Designing a binder for this site means satisfying two kinds of chemistry at once. The target, a DUF2336 domain-containing protein, presents a surface built mostly from helices, where alanine, valine, isoleucine and leucine side chains lie beside arginine, lysine, glutamate and glutamine. A binder has to cover the oily part without stranding the charged and polar groups around it. The structures here are modelled and so are the outcomes, so every statement about binding is a prediction, not a measurement.

The target chain reads: MNNQTSEQLNEQREAAEQAAIEKRRERLKNVSTCIIEIANNESYSALKCIHQLSVAGGATEATYVAIEQRIVVDQDPAGAYHLALLAQNTPDLPIDARQLIELVVNKGDNHQRLALLKNLPLPPVELIKEQILASDDGEAIGQMNAYLQINPEGYGSHHMLSSGQSDQIVPLSPGNNNQNDD

The starting binder, a minibinder of 69 residues, reads: MSRKKSFVELLREIAEDFKEDPEEQKKTVIAFAKIYAEREGISDEALERLDSLDWSAMTTDEIIDAFLN

Both chains have an I35, so each residue is assigned to its owner below. In the starting model, the binder's first helix lays L10 and I14 on target A62, with L10 also reaching V65, while F18 covers target L28, V31 and S32. On the second helix, E24 and T28 hydrogen-bond to target S32, A31 rests on target I35 and I36, and F32 sits against A62 and A66. Further along, I35 meets target I38, A39 and Q69, Y36 meets V65 and Q69, and R39 hydrogen-bonds to Q69. In the loop before the first helix, K5 forms a salt bridge with target E61. The binder's E13 lies near that same glutamate, a like-charge pairing.

Round 1 makes two replacements, K4R in the loop and F32H on the second helix. The K4R, F32H variant is likely to bind the target far less avidly than the best design so far, which remains the starting binder. K4 makes only slight contact with target P94, whereas R4 packs on V65 and forms a salt bridge with E68. F32 gives up A62 and A66, and H32 rests on target I35 instead. T28 also loses its packing on I35. A plausible reading is that histidine, smaller and more polar than phenylalanine, covers this oily patch poorly, and that the new salt bridge does not make up for it.

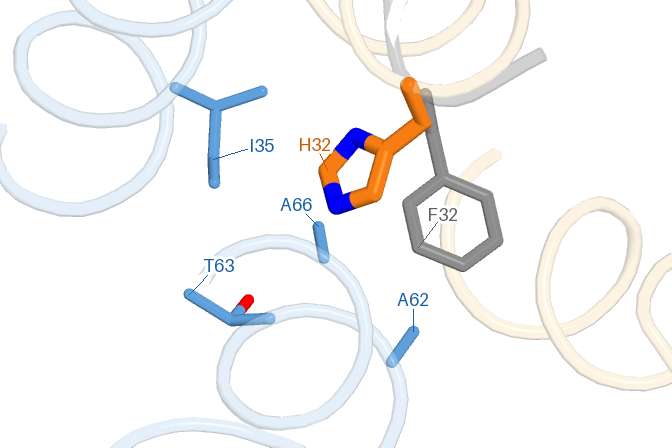
F32H on the binder, with the old side chain in gray, the new one in orange and target residues I35, A62, T63 and A66 in blue. Only one of the repeated predictions is pictured each time, with dashes for its possible hydrogen bonds; the text counts only contacts that most of the models share.

Round 2 pairs L10F on the first helix with I35V on the second. Following L10F and I35V, this binder is predicted to bind the target much more weakly, and the starting binder stays in front. Before the change, L10 packs on target A62 and V65, and I35 on I38, A39 and Q69. Afterwards the model settles on no reliable placement, so there are no new contacts to compare. Both replacements are hydrophobic, and nothing here shows which of them does the damage.

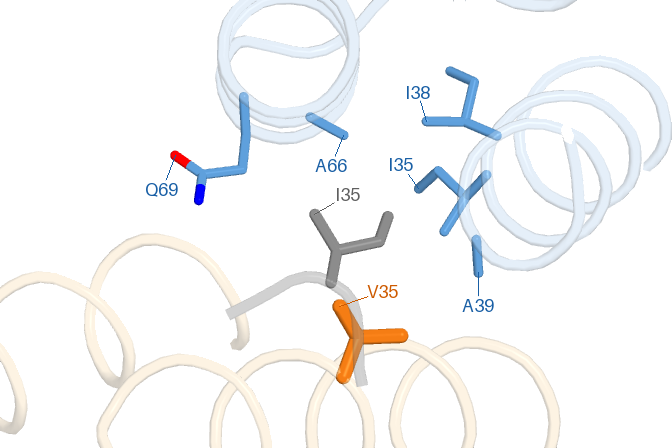
I35V laid onto the earlier design's pose, beside target I35, I38, A39, A66 and Q69.

Round 3 tries F18Y and I35W together. In silico, the F18Y, I35W variant's affinity declines relative to the best design so far, which is kept. The loss is plain but not drastic. The Y18 side chain hydrogen-bonds to the backbone of target L28 and S32 and still packs on both, but the contact with V31 goes. W35 keeps I38, A39 and Q69 and adds R70. Elsewhere, binder F32 loses A66. The added contacts do not explain the decline; the lost hydrophobic ones at V31 and A66 may contribute.

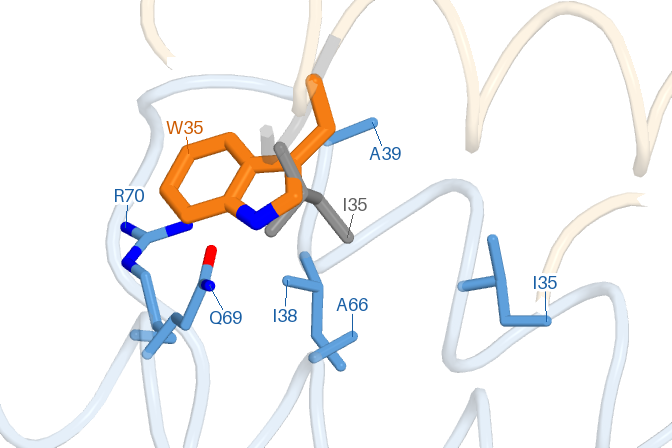
I35W on the binder, drawn with target I35, I38, A39, A66, Q69 and R70.

Round 4 changes three positions on the second helix: E24T, K27M and A31V. The combination of E24T, K27M and A31V within the binding region of the binder is predicted to disfavor binding to the target strongly, so the starting binder is retained. E24 had been hydrogen-bonding to target S32, K27 only brushing I36, and A31 packing on I35 and I36. None of the three new side chains can be placed with confidence. Valine is bulkier than alanine, so crowding against the two isoleucines is one possible cause, though the other replacements could be responsible.

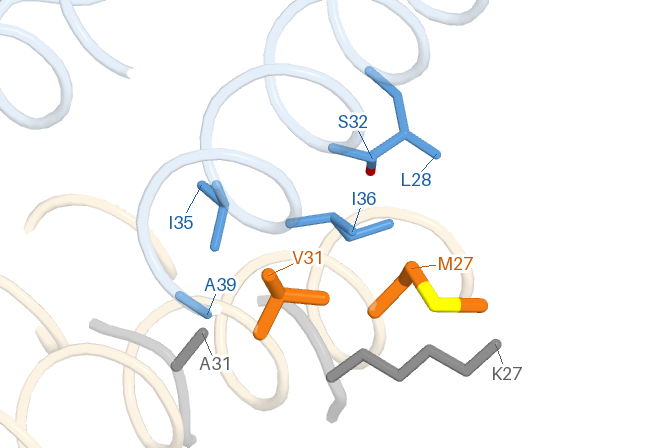
A31V and K27M on the binder, near target L28, S32, I35, I36 and A39.

Round 5 brings in L10M, A31L and I35L. The L10M, A31L, I35L variant is likely to bind the target far less avidly than the best design so far, and it is set aside. All three positions touch the target beforehand: L10 at A62 and V65, A31 at I35 and I36, and I35 at I38, A39 and Q69. The variant has no dependable pose, so the fate of those contacts is unknown. Leucine at 31 again puts a larger side chain where alanine sits, which may be part of the trouble, but the three changes cannot be separated.

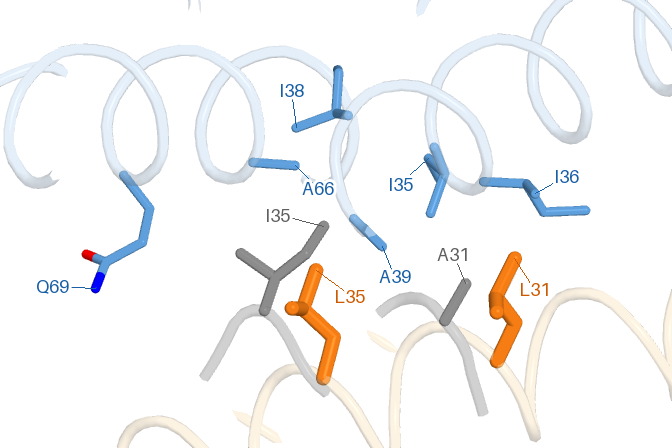
I35L and A31L laid onto the earlier design's pose, with target I35, I36, I38, A39, A66 and Q69.

Round 6 combines L10Y, T28H and Y36I. Following these replacements, this binder is predicted to bind the target much more weakly, and the best design so far is unchanged. Y10 keeps A62 and V65 and adds E61. H28 hydrogen-bonds to both the side chain and the backbone of S32 but no longer packs on target I35. D17 gains a salt bridge with R24. Against that, I36 finds no lasting partner where Y36 had V65 and Q69, and K5 loses its packing and salt bridge with E61. Those two losses are the likeliest visible costs, since isoleucine has no polar group to offer Q69 and K5 gives up a charge pairing.

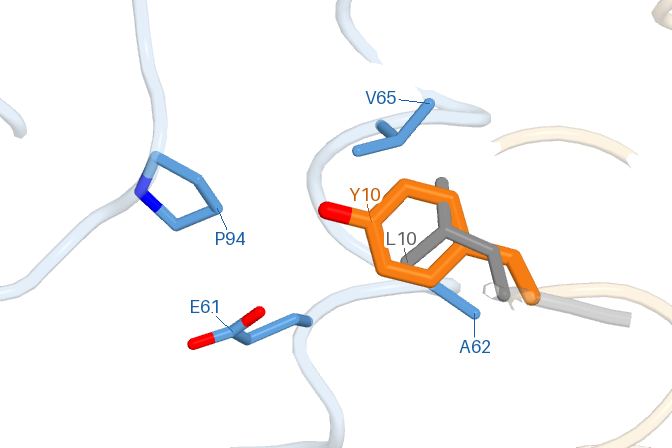
L10Y on the binder, facing target E61, A62, V65 and P94.

Round 7 joins A31I to R39Y, both on the second helix. In silico, the A31I, R39Y variant's affinity declines sharply relative to the best design so far, which holds its place. A31 had been packing on target I35 and I36, and R39 packing on and hydrogen-bonding to Q69. No trustworthy pose emerges for the new pair. Isoleucine is larger than alanine and tyrosine lacks arginine's charge; either difference could matter, and the round cannot say which.

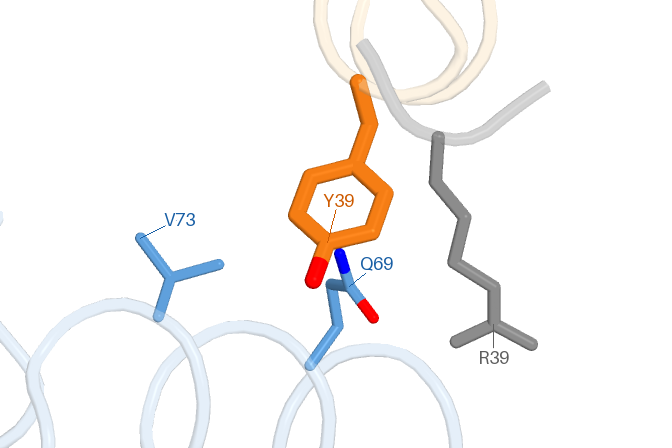
R39Y laid onto the earlier design's pose, next to target Q69 and V73.

Round 8 tests F18M with I35P. F18M and I35P within the binding region of the binder are predicted to disfavor binding to the target, again by a large margin, and the starting binder carries on. F18 had covered L28, V31 and S32, and I35 had covered I38, A39 and Q69. The variant's placement is too uncertain to read. Proline cannot supply the backbone hydrogen bond a helix normally uses, so I35P may disturb the second helix itself, while F18M also removes an aromatic ring.

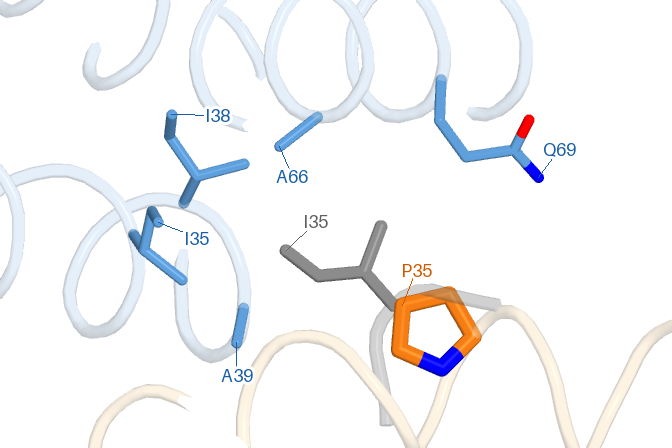
I35P laid onto the earlier design's pose, beside target I35, I38, A39, A66 and Q69.

Round 9 introduces K4R, K27E and Y36H. The K4R, K27E, Y36H variant is likely to bind the target more avidly than the best design so far, and it takes over that role, carrying all three replacements forward. R4 forms a salt bridge with E68. E27 packs on target I36, which K27 had scarcely met. H36 keeps Q69 but gives up V65. D17 now pairs with R24 and packs on L28, and E13 no longer sits near E61. Better charge matching is a reasonable explanation, though the three replacements arrive together and none can be credited alone.

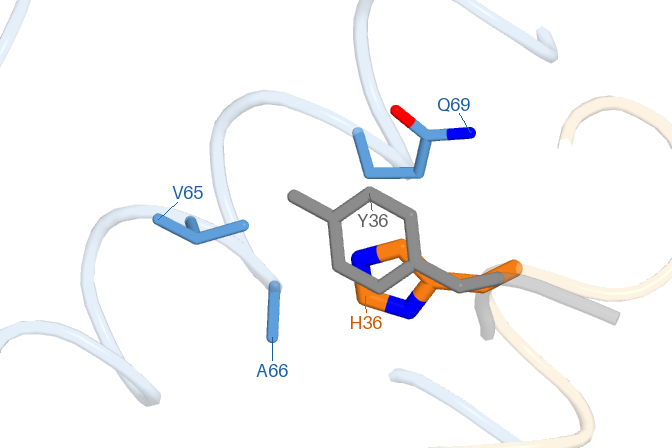
Y36H on the binder, with target V65, A66 and Q69.

Round 10 starts from that new best and makes K5N and F18L. Following K5N and F18L, this binder is predicted to bind the target much more weakly, so the round 9 design stays. In that design, K5 packs on E61 and hydrogen-bonds to it through its own backbone, while F18 packs on L28, V31 and S32. The variant gives no reliable pose. Leucine is smaller than phenylalanine and has no ring, and asparagine is shorter than lysine and uncharged; either loss may count.

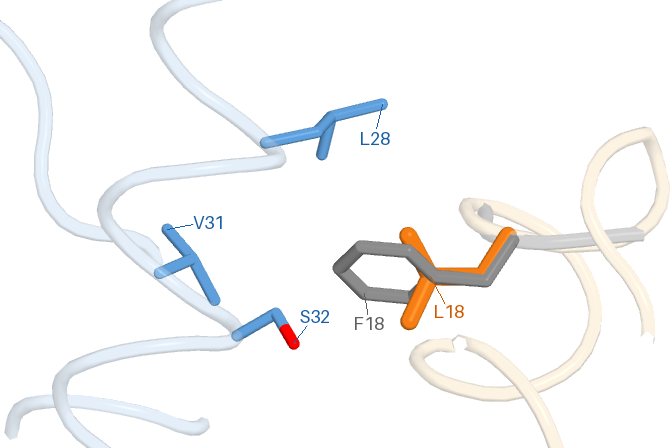
F18L laid onto the earlier design's pose, near target L28, V31 and S32.

Round 11 pairs I35T on the second helix with A46P on the third. In silico, the I35T, A46P variant's affinity improves over the best design so far, and both replacements are kept. The local contacts do not explain this. I35 had packed on target I35, I38, A39, A66 and Q69, whereas T35 touches only Q69, and position 46 has no steady contact before or after. The gains lie elsewhere: F32 adds V65, K34 hydrogen-bonds to N40, and E38 forms a salt bridge with R70, while H36 lets go of Q69. The benefit may come through these neighbors, but the two replacements remain unseparated.

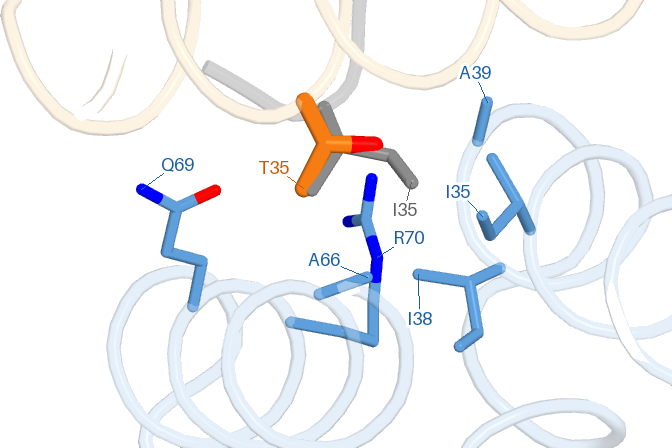
I35T on the binder, drawn with target I35, I38, A39, A66, Q69 and R70.

Round 12 puts L10F, D17N and E24Y onto the updated design. Together, L10F, D17N and E24Y within the binding region of the binder are predicted to disfavor binding to the target strongly, and they are dropped. L10 had packed on E61, A62 and V65, D17 had lain loosely near R24 and L28, and E24 had hydrogen-bonded to S32. The new side chains have no settled positions. D17N and E24Y both remove negative charge, a possible handicap beside target arginine and lysine, but the contacts cannot confirm it.

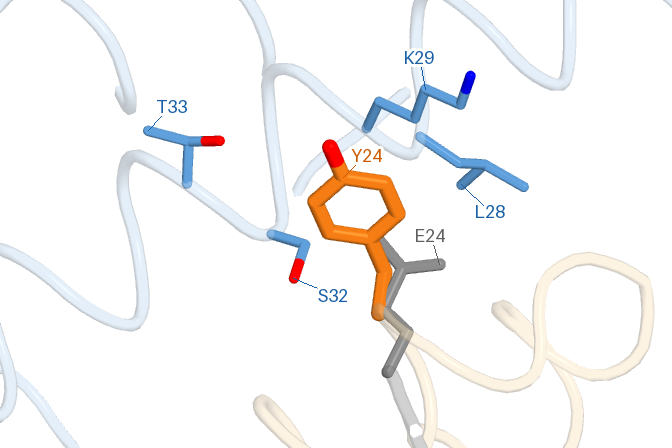
E24Y on the binder, close to target L28, K29, S32 and T33.

Round 13 places two tryptophans on the second helix, A31W and E38W. The A31W, E38W variant is likely to bind the target far less avidly than the best design so far, which is still the round 11 design. A31 had packed on target I35 and I36; E38 had paired with R70 and packed on V73. No confident arrangement replaces them. Tryptophan is far larger than alanine and cannot form glutamate's salt bridge, so both replacements are plausible culprits.

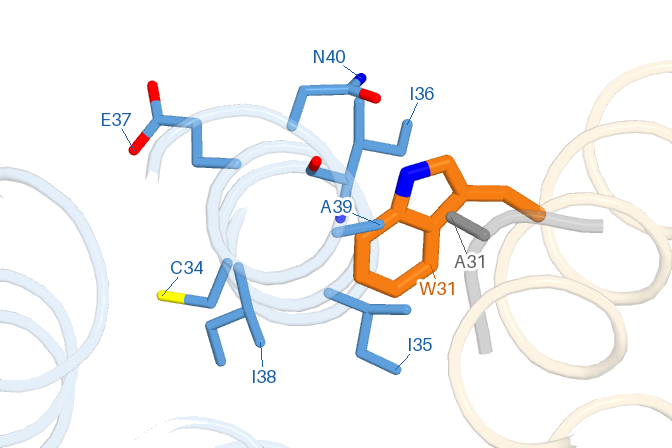
A31W laid onto the earlier design's pose, surrounded by target C34, I35, I36, E37, I38, A39 and N40.

Round 14 tries E27K and T35L. Following E27K and T35L, this binder is predicted to bind the target about as strongly as before, so the best design so far is left as it is. K27 packs on target I36 just as E27 does. L35 gains I38, A39, A66 and R70 but loses Q69. Broader hydrophobic contact at 35 seems to bring no clear advantage, at least alongside E27K.

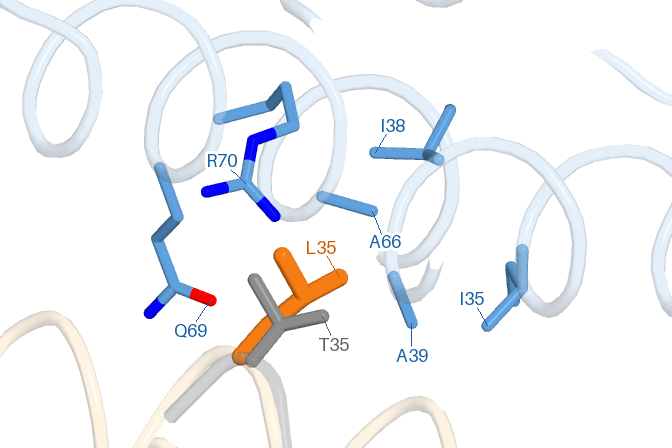
T35L on the binder, with target I35, I38, A39, A66, Q69 and R70.

Round 15 combines L10F with E24L. In silico, the L10F, E24L variant's affinity is on par with the best design so far, which is not replaced. F10 keeps E61, A62 and V65 and adds P94. L24 packs on K29 and S32 but loses the hydrogen bond to S32. K5 lets go of E61, and E13 returns to its like-charge position near that residue. Gains and losses may roughly cancel.

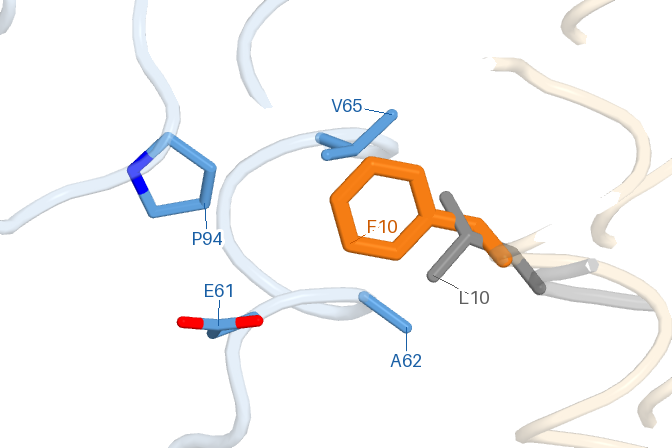
L10F on the binder, against target E61, A62, V65 and P94.

The overall best is therefore the round 11 design, which differs from the start by K4R, K27E, I35T, Y36H and A46P. It is predicted to bind far better than the starting binder, and its modelled interface is confident.

The final binder reads: MSRRKSFVELLREIAEDFKEDPEEQKETVIAFAKTHAEREGISDEPLERLDSLDWSAMTTDEIIDAFLN

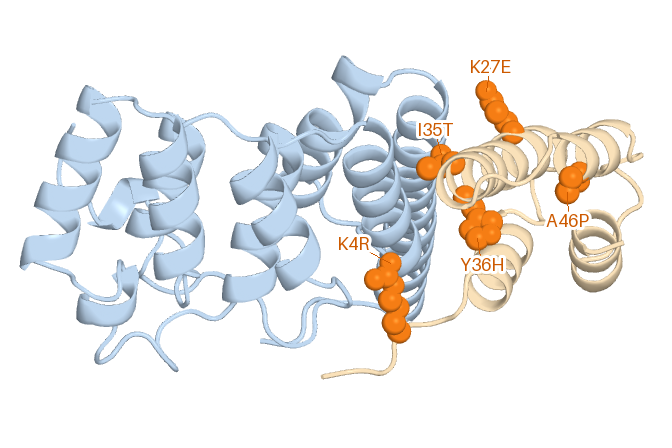
The whole final complex, with the target in pale blue, the binder in pale orange and the side chains that differ from the start as orange spheres.

What the predictions favor is an oily core framed by matched charges. On the first helix, L10 and I14 cover target A62, and F18 covers L28, V31 and S32. Tyrosine, methionine and leucine at 18 all appear in weaker variants, always with a partner change, so phenylalanine is the safer choice. Position 10 accepts phenylalanine in one pairing, so its aromatic ring is not ruled out. On the second helix, F32 suits the patch formed by I35, A62, V65 and A66, and A31 should probably stay small beside I35 and I36: valine, leucine, isoleucine and tryptophan there all accompany large predicted losses, though never alone.

Around that core, the target favors a positive side chain at 4 for E68, a negative one at 38 for R70, and K5 near E61. E24 offers S32 a hydrogen bond, yet leucine is tolerated there alongside L10F. Position 27 takes glutamate or lysine against I36, and position 35 takes threonine or leucine, with the caveat that the alternatives were tried together. Proline at 35 is best avoided within the helix. More contact is not reliably better here: a replacement also has to leave its neighbors well placed.